# Minibinder edits against an EthD domain-containing protein

The target is an EthD domain-containing protein from the Terrabacteria group.

Target sequence: MIKYIALYRKPADAEAFDEAYFASHLPIAAKTPGLLRAEVAKVSRVFVPGFLGEQEPHLVAEMYFESEQALKAAFASPEWQAAGANLTEIGGMDLVAMFAAEVVEG

Starting binder sequence: KLDVIKNQLRIQIKVLEKQGDEDPKEVLEELLDFIETNDKIDDVKDFIKYLLREYVDDDPKDAKKSKSGIFLRNFFGMLLFYLDAADDDDDDDQ

Structure prediction before any mutation:
């Protein structure tokens, strides 16, 4: 099982970004083929400011896929393309750090 | 595989044009033009890395920390991931 992880840095207007993210981006992204589960969390506290860089984390999205092949197929889908376009429109592509991680059981 | 990349580029170029973000749009257009005439995945990957060096890493202004630089790193990083995520041990054409 693979997670796609999007870690968003704090936007200039966090309220406006969150409103756009939950109202438009998340519904579009949720249509991604092969998506097993999505979890979105707002960062409530940064214990060690500056450890992750100059811009603090703000919001974390985790999207679960069965395999790397499923993630690759999702990337190629019209739904992913629409989510990416929307993310650019709301300014998220300027804030995000993205990575994939293997879910380790135990 | 390159058809997916071209579609992603075309969609993002349209969004950037609508928003008036000319600097990142022009870089994406340069990549799209390259792919239209170069179909070797290794050459496309090398050109993406060249564009990042030229327009993000080596800019003598503070553009390395600019909005455009962050956008380009994120978008091109995903393209590189997709191009590296082959199903099998496919040697890139050399």

All structures and outcomes here are model predictions, not experimental results.

## Round 1: methionine 78 to phenylalanine

Changing binder methionine 78 to phenylalanine is predicted to reduce affinity relative to the parent, the best design so far. From helix 4, Met78 rests against target Tyr4, Phe75 and Met98. The ring keeps the first two but trades Met98 for Trp80, suggesting that a flexible chain fits this hydrophobic patch better. The edit is dropped.

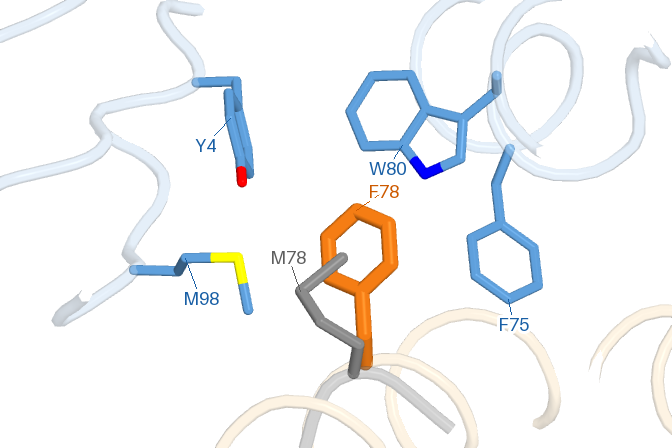
Methionine 78 to phenylalanine, with the old side chain gray, the new one orange and target Tyr4, Phe75, Trp80 and Met98 blue. Only one of the repeated predictions is pictured each time, with dashes for its possible hydrogen bonds; only those that persist from model to model count as bonds in the text.

## Round 2: aspartate 87 to glutamine

With aspartate 87 changed to glutamine, predicted affinity comes out about even with the parent. Neither loop residue makes steady contact with the target, so the charge probably matters little. The parent stays.

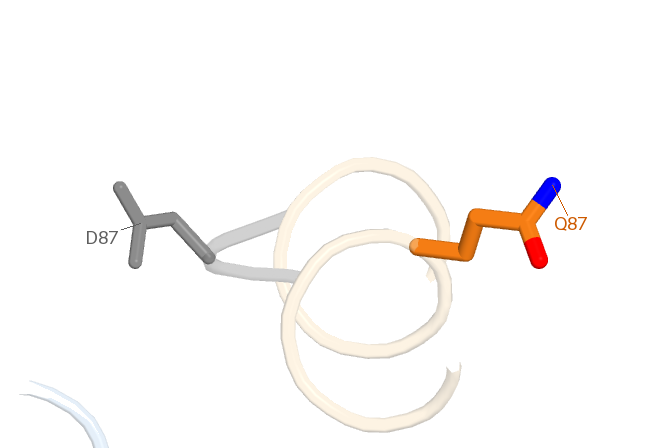
Aspartate 87 to glutamine, with the old binder overlaid on the new pose and no target residue near enough to draw.

## Round 3: valine 4 to isoleucine

Valine 4 to isoleucine is roughly equivalent to the parent in modelled binding. In helix 1, Val4 touches target Phe75 and Ala76, while isoleucine touches only Ala76. The extra carbon brings no apparent benefit, and valine is retained.

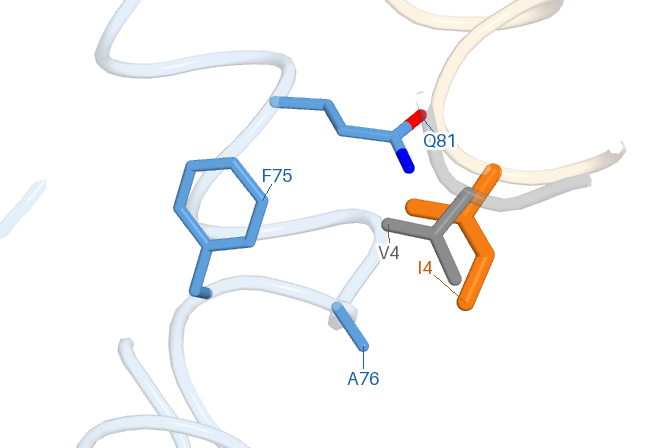
Valine 4 to isoleucine, beside target Phe75, Ala76 and Gln81.

## Round 4: isoleucine 70 to asparagine

Introduced into the binder, isoleucine 70 to asparagine largely conserves computed affinity. Both helix 4 residues lie against target Asp94, and asparagine adds a hydrogen bond to its backbone. The cost of taking water away from the amide may offset that bond. The edit is not kept.

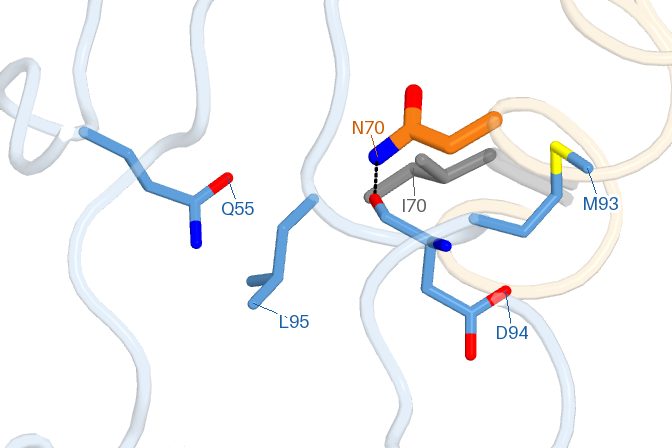
Isoleucine 70 to asparagine, near target Gln55, Met93, Asp94 and Leu95.

## Round 5: serine 66 to arginine

Serine 66 to arginine is expected to raise affinity for the target. Ser66, in helix 4, has no steady partner, whereas arginine just reaches target loop residues Glu54 and Gln55. Attraction to the glutamate is a plausible cause, though no salt bridge appears.

Elsewhere, binder Ile11 gains contact with target Ala85, and binder Gln19 bonds to the backbone of target Thr88. Both also happen in round 4 without a gain. This variant becomes the parent.

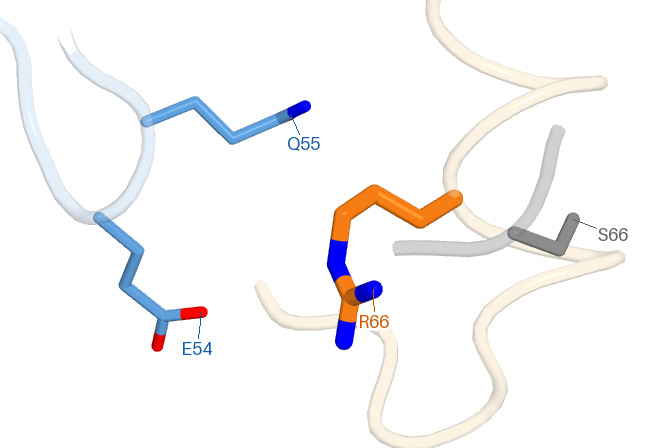
Serine 66 to arginine, beside target Glu54 and Gln55.

## Round 6: phenylalanine 81 to leucine

The predicted effect of phenylalanine 81 to leucine on binding is negative. In helix 4, the ring lies against target Glu68, Leu71 and Lys72, while leucine meets only target Phe75. Binder Val4 also loses target Ala76, and binder Gln8 loses its packing and backbone hydrogen bond with target Phe75. A broad ring may help seat both helices, and Phe81 stays.

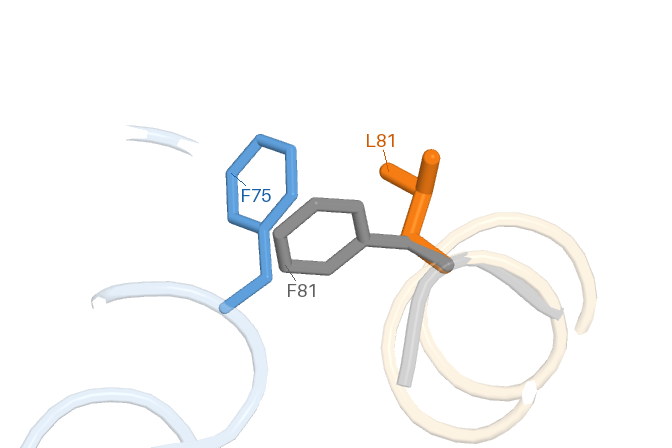
Phenylalanine 81 to leucine, by target Phe75, with the old binder overlaid on the new pose.

## Round 7: phenylalanine 71 to leucine

In the modelled complex, phenylalanine 71 to leucine is an essentially affinity-neutral edit. This helix 4 position gives up target Thr88 but holds on to Met93, so hydrophobic contact with the methionine may be enough. The parent is unchanged.

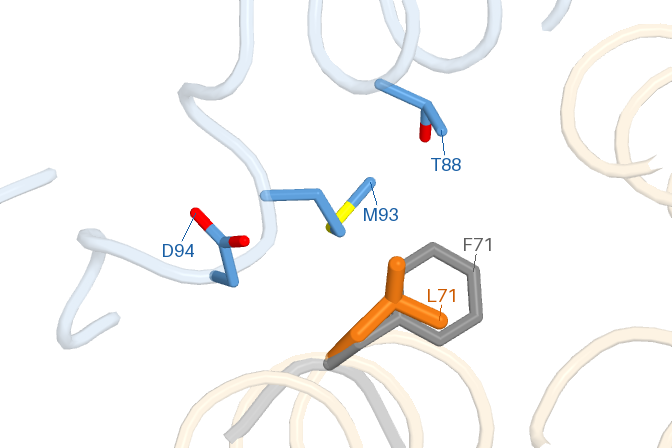
Phenylalanine 71 to leucine, near target Thr88, Met93 and Asp94.

## Round 8: valine 15 to phenylalanine

The valine 15 to phenylalanine variant comes out far behind the parent in predicted affinity. Val15, in helix 1, nestles against target Ala85, Thr88 and Glu89. The variant cannot be placed on the target with confidence, so its contacts are unknown, but the ring is probably too bulky. The edit is discarded.

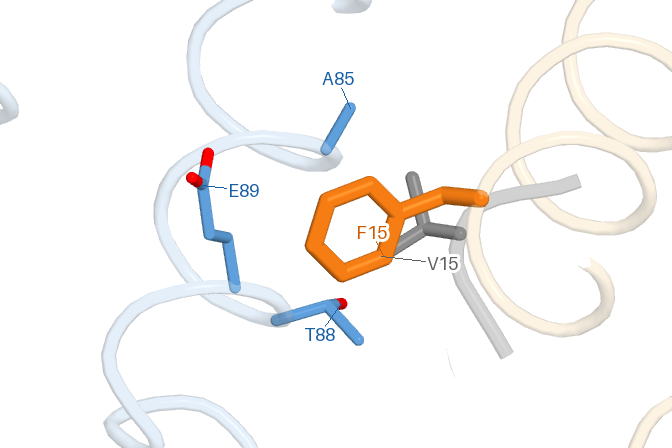
Valine 15 to phenylalanine, with target Ala85, Thr88 and Glu89.

## Round 9: leucine 79 to phenylalanine

Leucine 79 to phenylalanine gives computed binding comparable to the parent's. Leu79, in helix 4, only grazes target Phe75. The new ring packs against that residue, as does binder Ile5, and the contacts do not explain why this brings no gain. Leucine remains.

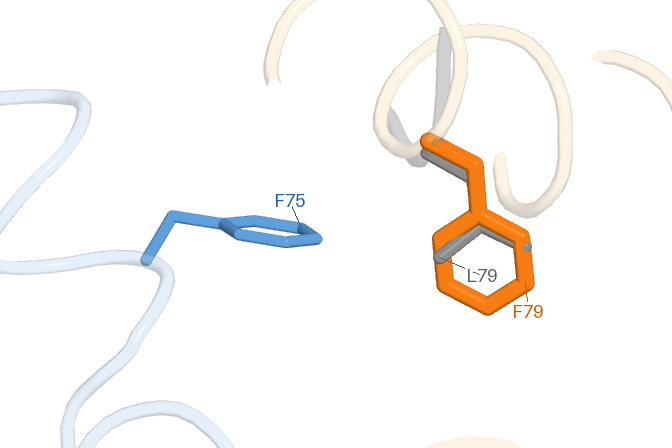
Leucine 79 to phenylalanine, next to target Phe75.

## Round 10: isoleucine 11 to valine

Shortening isoleucine 11 to valine leaves predicted affinity about where it was. This helix 1 residue loses target Gln81 but still touches target Ala85, suggesting that the longer reach is dispensable. The edit is not adopted.

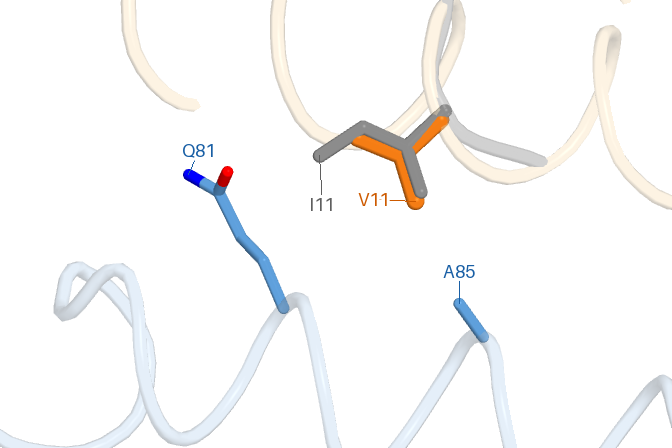
Isoleucine 11 to valine, beside target Gln81 and Ala85.

## Round 11: phenylalanine 81 to arginine

Phenylalanine 81 to arginine is expected to lower affinity. Arginine hydrogen-bonds to target Tyr4 and leans on target Phe75, but abandons target Glu68, Leu71 and Lys72. Binder Val4 and Gln8 lose the same contacts as in round 6. A new polar bond apparently cannot replace the ring's packing, and the parent stands.

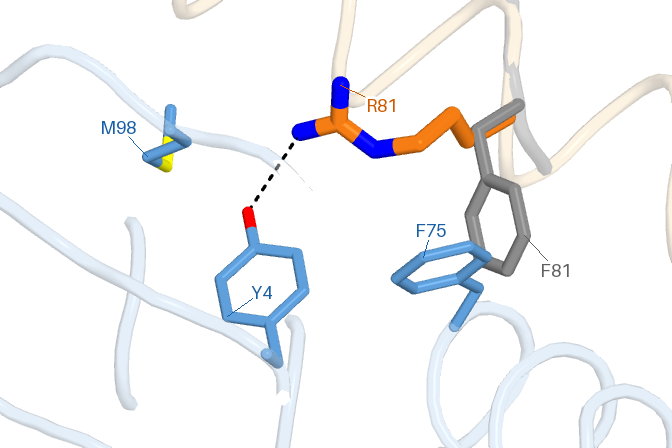
Phenylalanine 81 to arginine, near target Tyr4, Phe75 and Met98, with the old binder overlaid on the new pose.

## Round 12: glutamine 12 to asparagine and alanine 85 to glycine

Together, glutamine 12 to asparagine and alanine 85 to glycine have a negative effect on modelled binding. In helix 1, Gln12 hydrogen-bonds to target Thr88 and the backbone of target Gly84, and the shorter asparagine keeps only the Thr88 bond. Binder Ala85, in a loop, has no steady contact in the parent, while glycine brushes target Lys72.

The lost bond or a looser loop could be responsible, but the edits are not tested separately. Both are dropped.

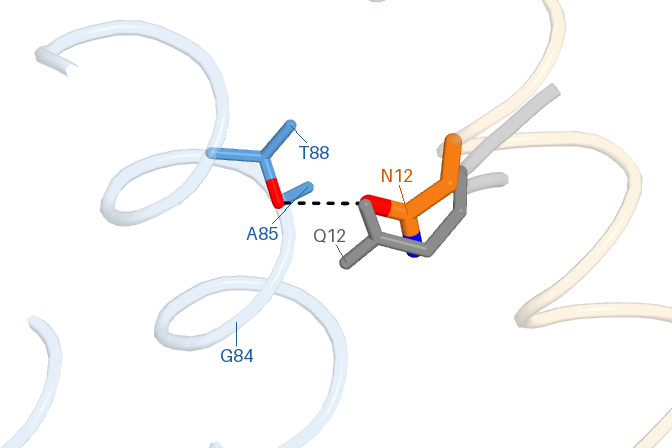
Glutamine 12 to asparagine, with target Gly84, Ala85 and Thr88.

## Round 13: aspartate 21 to arginine

Aspartate 21 to arginine is predicted to be an affinity-enhancing edit. Asp21 sits in a loop without a steady partner, whereas arginine forms a salt bridge with target Asp94. Placing a long, positive side chain near this acid likely explains the gain. The variant is the new parent.

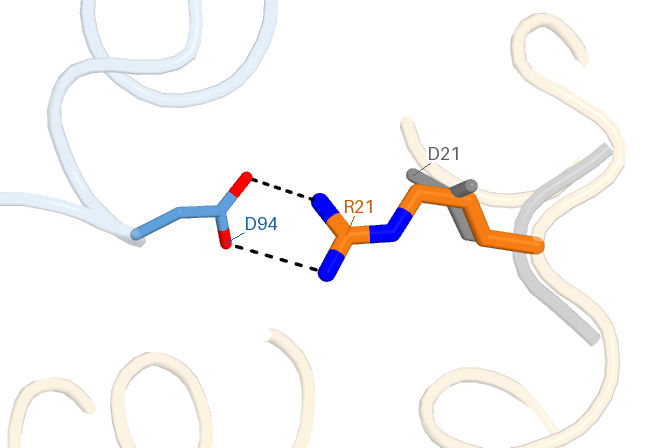
Aspartate 21 to arginine, with target Asp94.

## Round 14: valine 15 to alanine

Set against the parent, valine 15 to alanine comes out behind in computed affinity. Alanine keeps target Thr88 but loses target Ala85 and Glu89, and new packing of binder Leu16 and Gln19 against Thr88 does not appear to compensate. Taken with round 8, this suggests a snug site that alanine underfills and phenylalanine overfills. Valine stays.

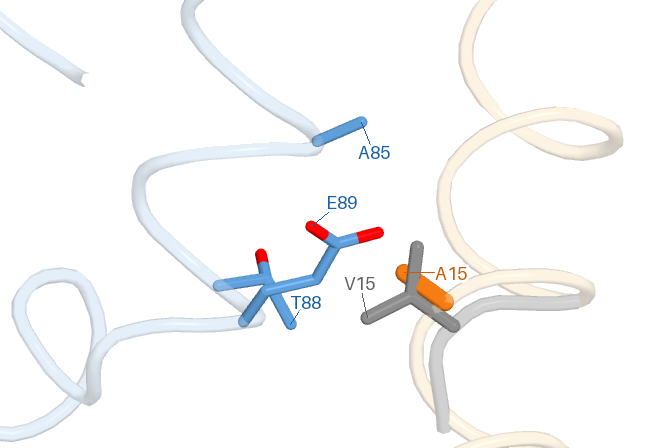
Valine 15 to alanine, against target Ala85, Thr88 and Glu89.

## Round 15: phenylalanine 75 to leucine and phenylalanine 81 to tryptophan

With binder phenylalanine 75 changed to leucine and phenylalanine 81 to tryptophan, predicted binding is stronger than the parent's. Both sit in helix 4, where position 75 only skims target Met93 before and after. Trp81 keeps the packing against target Leu71 and Lys72 and extends it to target Phe75. It also hydrogen-bonds to target Glu68 and, through its backbone, to Lys72.

A larger ring with a hydrogen-bond donor plausibly suits this site, but neither edit is tested alone, so the credit belongs to the pair. Both carry forward.

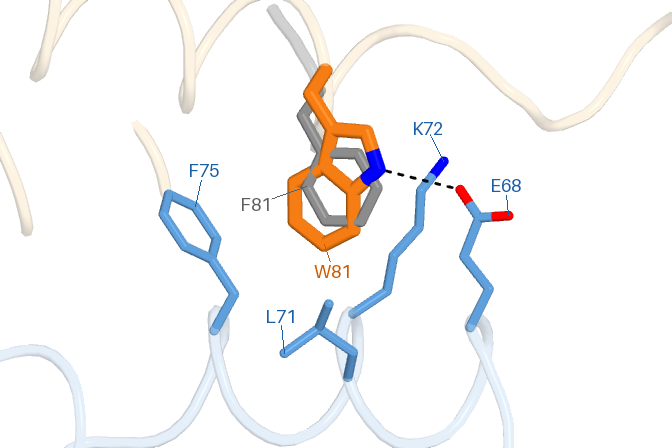
Phenylalanine 81 to tryptophan, with target Glu68, Leu71, Lys72 and Phe75.

## Round 16: aspartate 87 to proline

Changing aspartate 87 to proline broadly conserves modelled affinity. Neither residue engages the target steadily, which fits the tolerance this loop position shows in round 2. The parent is retained.

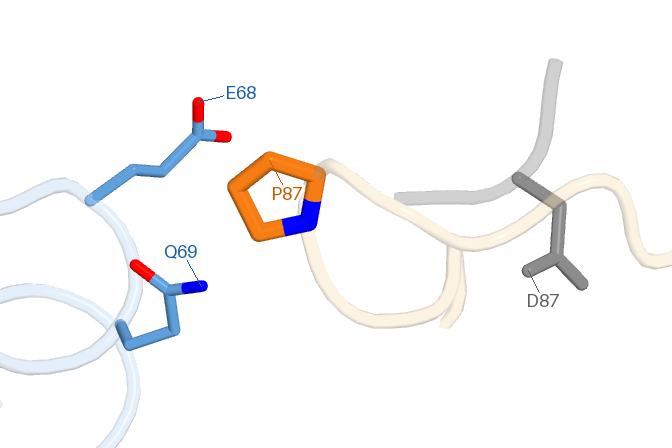
Aspartate 87 to proline, near target Glu68 and Gln69, with the old binder overlaid on the new pose.

## Round 17: glutamine 8 to threonine

Glutamine 8 to threonine is expected to leave affinity more or less intact. In helix 1, Gln8 packs against target Phe75 and Gln81 and bonds to the Phe75 backbone. Threonine instead hydrogen-bonds to Gln81, as does the backbone of binder Val4. The two arrangements seem to balance, and glutamine stays.

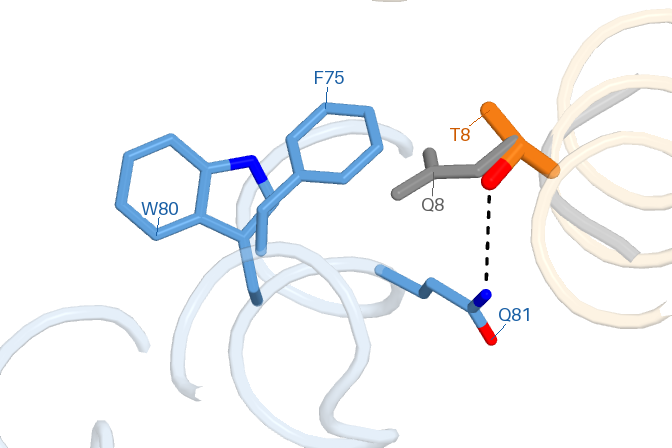
Glutamine 8 to threonine, beside target Phe75, Trp80 and Gln81.

## The best design

The round 15 variant is the best overall, with a confidently modelled interface and much stronger predicted binding than the start. It carries serine 66 to arginine, aspartate 21 to arginine, phenylalanine 75 to leucine and phenylalanine 81 to tryptophan.

Final binder sequence: KLDVIKNQLRIQIKVLEKQGREDPKEVLEELLDFIETNDKIDDVKDFIKYLLREYVDDDPKDAKKRKSGIFLRNLFGMLLWYLDAADDDDDDDQ

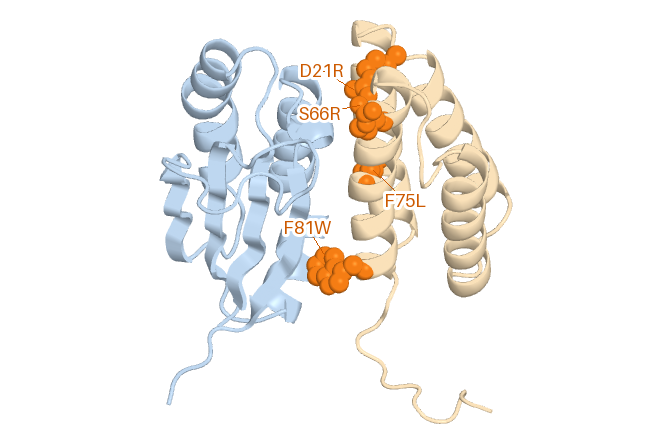
The final complex, with the target pale blue, the binder pale orange and side chains that differ from the start as orange spheres.

## What this target wants from a binder

The predictions favor an interface carried by binder helices 1 and 4. In helix 4, they favor a large aromatic at 81 against target Leu71 and Lys72, with tryptophan also bonding to Glu68, and flexible methionine at 78 against target Phe75 and Met98. Binder Asn74 bonds to the backbone of target Met93 and Val96, and binder Tyr82 packs against target Phe75, though neither is varied.

In helix 1, they favor a compact, branched valine at 15 against target Ala85, Thr88 and Glu89, and tentatively a glutamine at 12, long enough to reach target Gly84. Around this core, they favor arginines at binder positions 21 and 66, near target Asp94 and Glu54 respectively.

Binder positions 4, 8, 11, 70, 71, 79 and 87 tolerate the substitutions tried, without gain. The predictions argue against phenylalanine at 78, leucine or arginine at 81, asparagine at 12 paired with glycine at 85, alanine at 15 and, most strongly, a bulky ring at 15.